User: What is the target, and where does the binder sit?

The target sequence is: MEPTTLTTRRLLLRPFGPQDTYKVHAACQDPDIQRWTVIPSPYRLTDAELFIAKLAPAGWRDDSAYSFALVLPETGTLVGALSIDRRSRPGTYEVGYWSTKEHRGRGYVTEAVLGSARWAFSALRADRLEWRAEIGNLASRAVALRAGFRLEGDQRSGLLNKGVRRDAWTAALLPSDLGLPGAHPYLPERHAERPGTAPDSVR

The starting nanobody is: DVQLVESGGGLVQPGGSLRLSCAASESGYLKYIAAWYRQGPGEQRELVAVITTGGTGVYADSVKGRFTISRDNAKNMVYLLMSNLRPEDTAVYYCNRYGDGPWGQGTQVTVSS

Model: The target is the ribosomal N-acetyltransferase YdaF. The site spans a helical stretch including L50, K54, L55, A58 and D62, the loop around P40, and strand and loop residues near R86 and from L160 to R165. Numbering is sequential along each chain, not by an antibody scheme. All structures and outcomes here are computed predictions, untested by experiment.

User: The starting design is the baseline. What does E26K/G99V do to it?

Model: In CDR1, E26 forms a salt bridge with target R165, while G99 in CDR3 grazes target V38. The variant is a far poorer predicted binder, with no reliable pose. Lysine may be repelled by R165, or valine may crowd the loop, but the two effects cannot be separated.

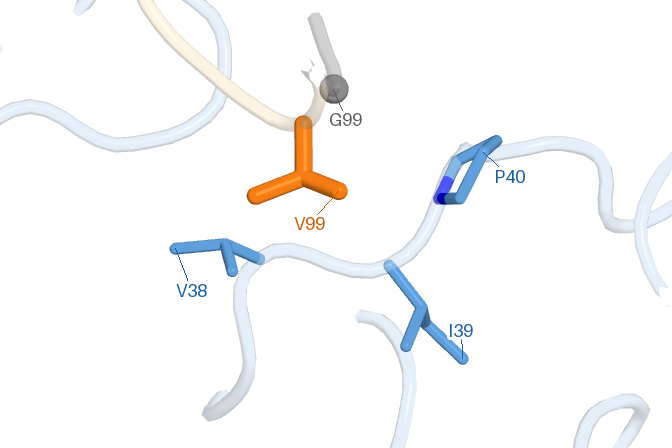
G99V is overlaid on the earlier pose near target V38, I39 and P40, with the old side chain gray, the new one orange and target residues blue. These views use one predicted model apiece and draw its polar contacts as dashes; the text counts only contacts that most of the models share.

User: What about G55L in CDR2?

Model: G55 only brushes target D62. By the score, the variant is about level with the baseline, which stays. Leucine makes the same faint contact, so it probably finds nothing to pack against. Elsewhere, binder R45 loses its backbone hydrogen bond to target R44.

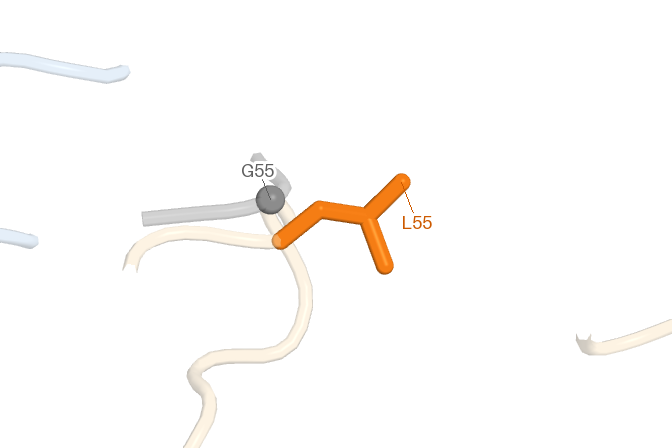
G55L is shown with no target residue near enough to draw.

User: And V58Y, also in CDR2?

Model: V58 rests against target K54 and L55. Tyrosine makes the design far inferior by the score, and no dependable pose emerges. A compact hydrophobic side chain suits this helix surface, and the ring is probably too large.

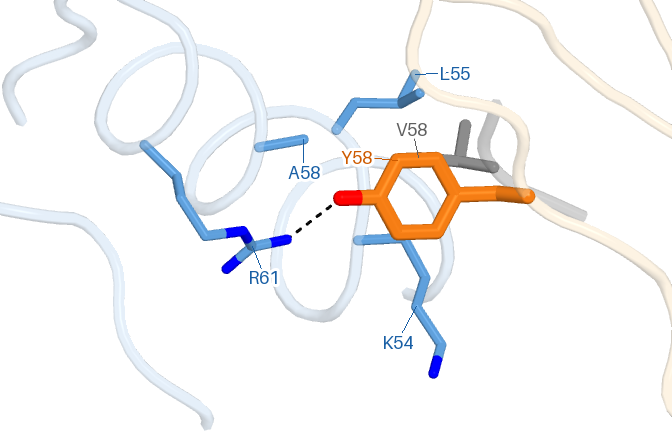
V58Y is shown with target K54, L55, A58 and R61.

User: How does Y98R fare in CDR3?

Model: Y98 lies against target P40 and L55. The arginine variant is a much poorer predicted binder and cannot be placed with confidence. It likely trades a ring suited to those nonpolar surfaces for a charge they cannot satisfy.

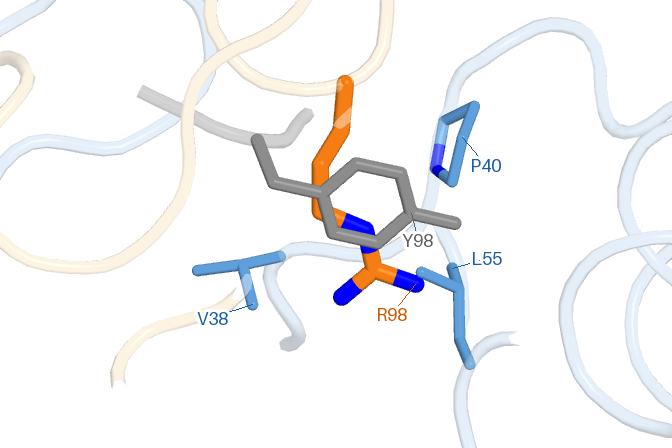
Y98R is shown with target V38, P40 and L55.

User: What happens with G101P in the same loop?

Model: G101 lightly touches target K162 and G163. The result is a poorer predicted binder. Proline's backbone hydrogen-bonds to that of target G163, but binder R45 loses its bond to target R44. The rigid ring may restrict a turn that needs glycine's freedom.

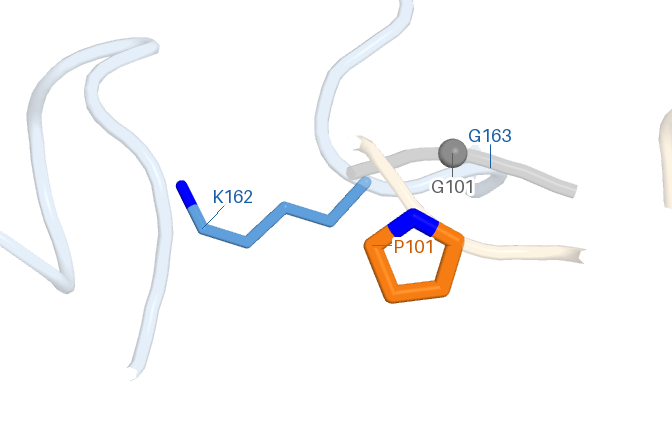
G101P is shown with target K162 and G163.

User: What does T52H do in CDR2?

Model: T52 hydrogen-bonds to target D62. With histidine, the design is far inferior by the score and its pose is uncertain. Threonine's short hydroxyl-bearing side chain suits the carboxylate, and a bulkier ring probably cannot reproduce that geometry.

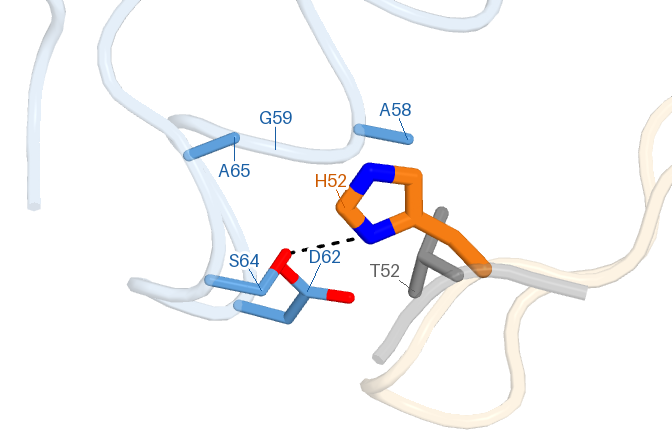
T52H is shown with target A58, G59, D62, S64 and A65.

User: What about G54Y/P102Q?

Model: G54 in CDR2 skims target D62 and S64, and P102 in CDR3 skims target G163. Together the substitutions give a poorer predicted binder. Y54 packs against target D62, D63, S64 and R86 and hydrogen-bonds to R86, while Q102 leans on G163. These added contacts do not explain the decline. Replacing a glycine and a proline may disturb the loop shapes, though neither can be singled out.

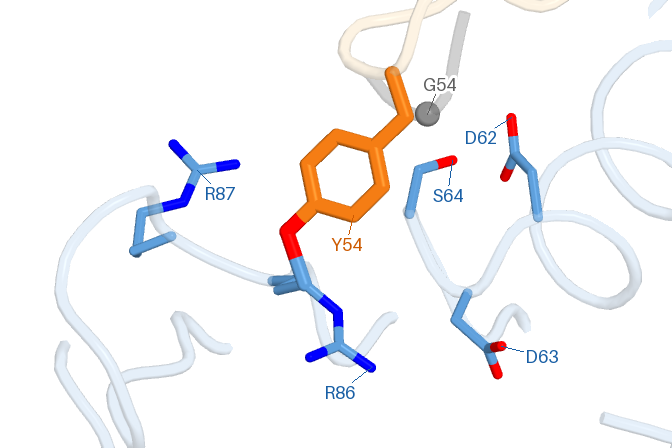
G54Y is shown with target D62, D63, S64, R86 and R87.

User: How does T56R/G101K compare?

Model: T56 in CDR2 sits against target A58 and hydrogen-bonds to D62, while G101 grazes target K162 and G163. The pair is far inferior by the score, with no trustworthy pose. Arginine removes a hydroxyl suited to D62, and lysine brings positive charge near target K162. Either could be responsible.

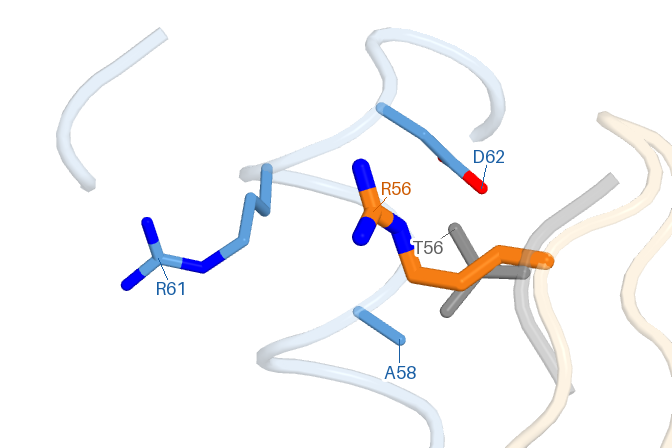
T56R is shown with target A58, R61 and D62.

User: And Y59W in CDR2?

Model: Y59 hydrogen-bonds through its backbone to target K54. This variant is a better predicted binder and becomes the baseline. Tryptophan keeps that bond, which needs no particular side chain, and adds no new contact, so the contacts leave the gain unexplained.

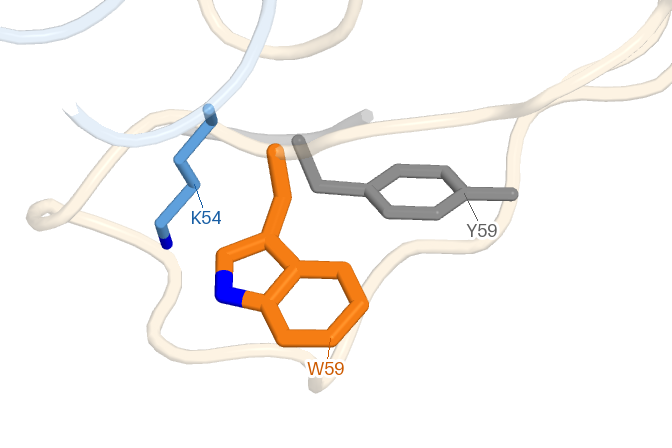
Y59W is shown with target K54.

User: What does L30F/G55D do to that baseline?

Model: L30 in CDR1 has no lasting contact with the target, and G55 only brushes target D62. The pair is superior by the score, so both join W59 in the baseline. F30 and D55 touch the target no more than their predecessors, but binder Y32 now packs against target R87. An indirect adjustment of the loops is plausible, and neither substitution can take the credit alone.

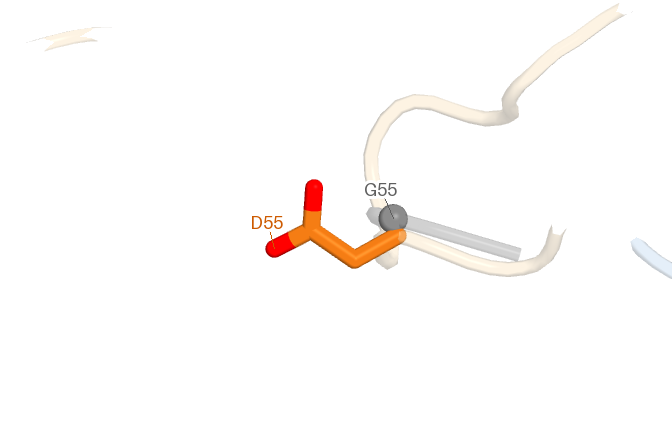
G55D is shown with no target residue within drawing range.

User: How about G101S?

Model: In this baseline, G101 makes a backbone-to-backbone hydrogen bond with target G163. Serine yields a far poorer predicted binder. It merely grazes G163, and binder E26 loses its salt bridge to target R165. Binder R97 now lies near R165, a like charge, while binder D100 gains a hydrogen bond to the backbone of target N161. Even a small side chain seems to rearrange this region.

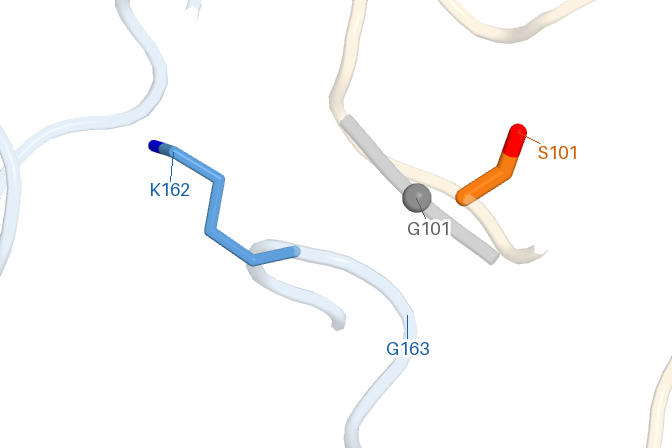
G101S is shown with target K162 and G163.

User: What happens with E26Y?

Model: E26 pairs with target R165 in a salt bridge. By the score, the tyrosine variant is inferior. Y26 hardly reaches R165, although binder K31 gains a hydrogen bond to target S88. That bond probably does not make up for the lost charge pair.

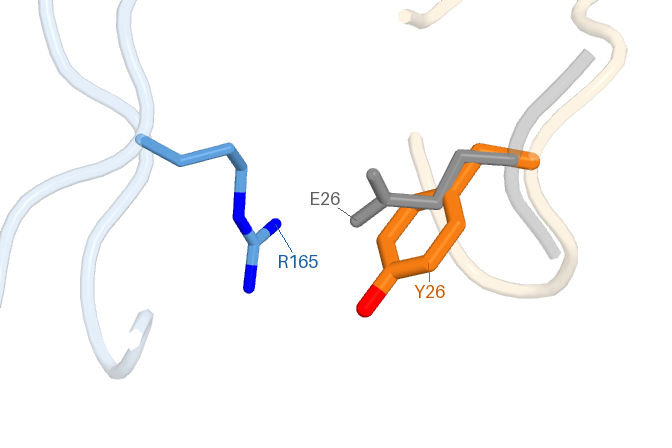
E26Y is shown with target R165.

User: And G101T?

Model: G101 holds its backbone hydrogen bond to target G163. Threonine makes a much poorer predicted binder. It packs against target K162 and hydrogen-bonds to that residue's backbone, but the G163 bond is gone. Taken with proline and serine, this suggests the loop needs a shape that glycine adopts most easily.

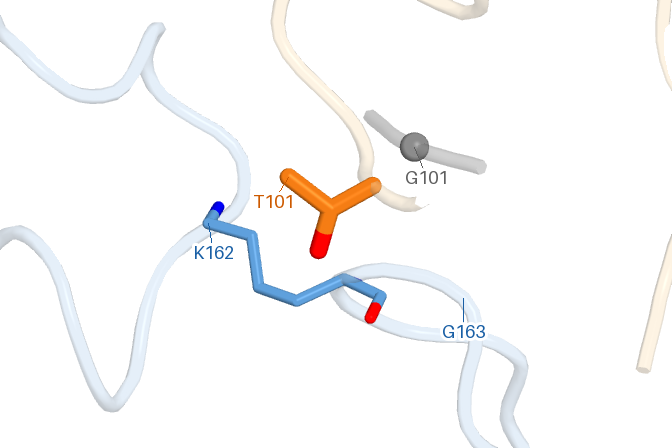
G101T is shown with target K162 and G163.

User: What about V58W/G101Q?

Model: V58 packs against target K54 and L55, and G101 bonds to the backbone of target G163. This combination is far inferior by the score and has no reliable pose. Both substitutions add bulk where earlier rounds suggest it is unwelcome, so either or both may be to blame.

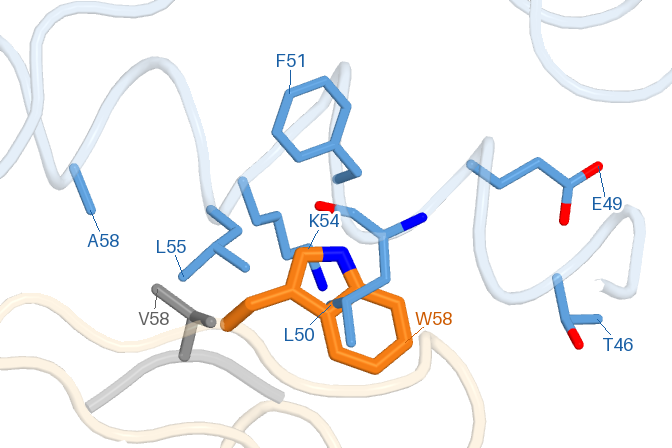
V58W is overlaid on the earlier pose near target L50, F51, K54, L55 and A58.

User: How does T53D/D55H fare in CDR2?

Model: T53 lightly touches target S64 and R86, and D55 lightly touches target D62. The variant is a far poorer predicted binder that cannot be confidently placed. Such faint contacts explain little. Aspartate at 53 might be repelled by target D62, or the pair might distort the turn between binder T52 and T56.

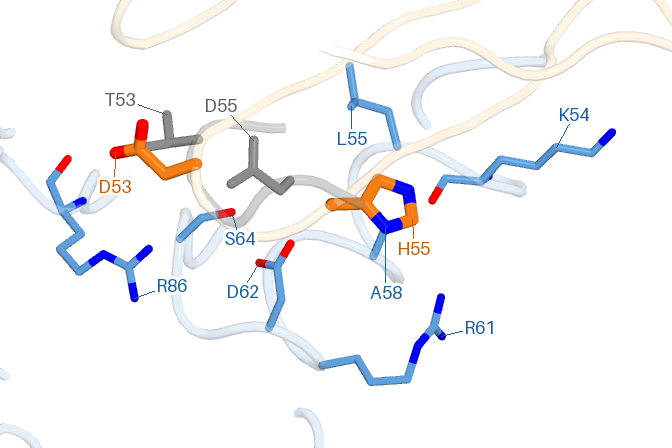
T53D/D55H is overlaid on the earlier pose near target A58, R61, D62, S64 and R86.

User: What does W59D do?

Model: W59 reaches target K54 through a backbone hydrogen bond. Aspartate gives a better predicted binder and enters the baseline. It keeps that bond and adds a salt bridge to K54, a charge pairing neither aromatic residue can offer. This likely outweighs binder D61 now sitting near the like-charged target E49.

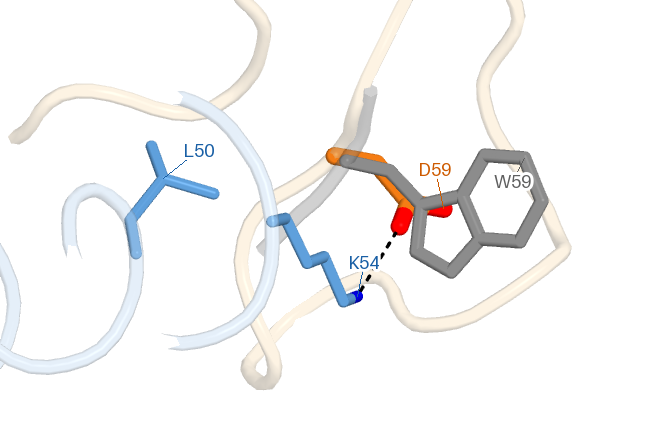
W59D is shown with target L50 and K54.

User: Which design is best overall?

Model: It is the one carrying L30F/G55D/Y59D, a far better predicted binder than the start, with a confidently modelled interface.

Its sequence is: DVQLVESGGGLVQPGGSLRLSCAASESGYFKYIAAWYRQGPGEQRELVAVITTGDTGVDADSVKGRFTISRDNAKNMVYLLMSNLRPEDTAVYYCNRYGDGPWGQGTQVTVSS

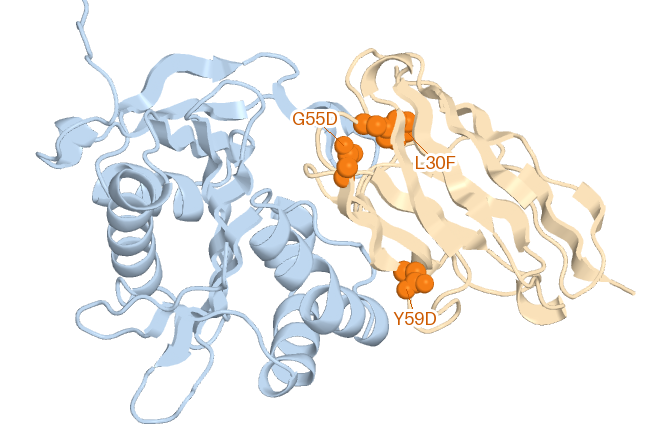
The whole final complex shows the target in pale blue, the binder in pale orange and the side chains that differ from the start as orange spheres.

User: So what does this target want from a binder?

Model: The predictions favor a hydrophobic core with well-matched polar partners around it. Binder I33, V50, V58 and Y98 cover target L55, with a compact side chain preferred at 58 and the ring of Y98 also reaching P40. Binder L47 packs against target L50, and binder Y29 and P102 against target L160.

Around that core, they favor acidic binder residues facing the target's positive charges: E26 for R165, and D59 and D61 for K54. The small hydroxyl side chains of binder T52 and T56 suit target D62, while binder Y32 meets target R87 and S88. Glycine is preferred at 101, where its backbone bonds to target G163.

The predictions argue against large rings at 52 or 58, arginine at 98, losing the acid at 26, and every replacement tried at 101. Extra contacts alone do not reliably make a better predicted binder.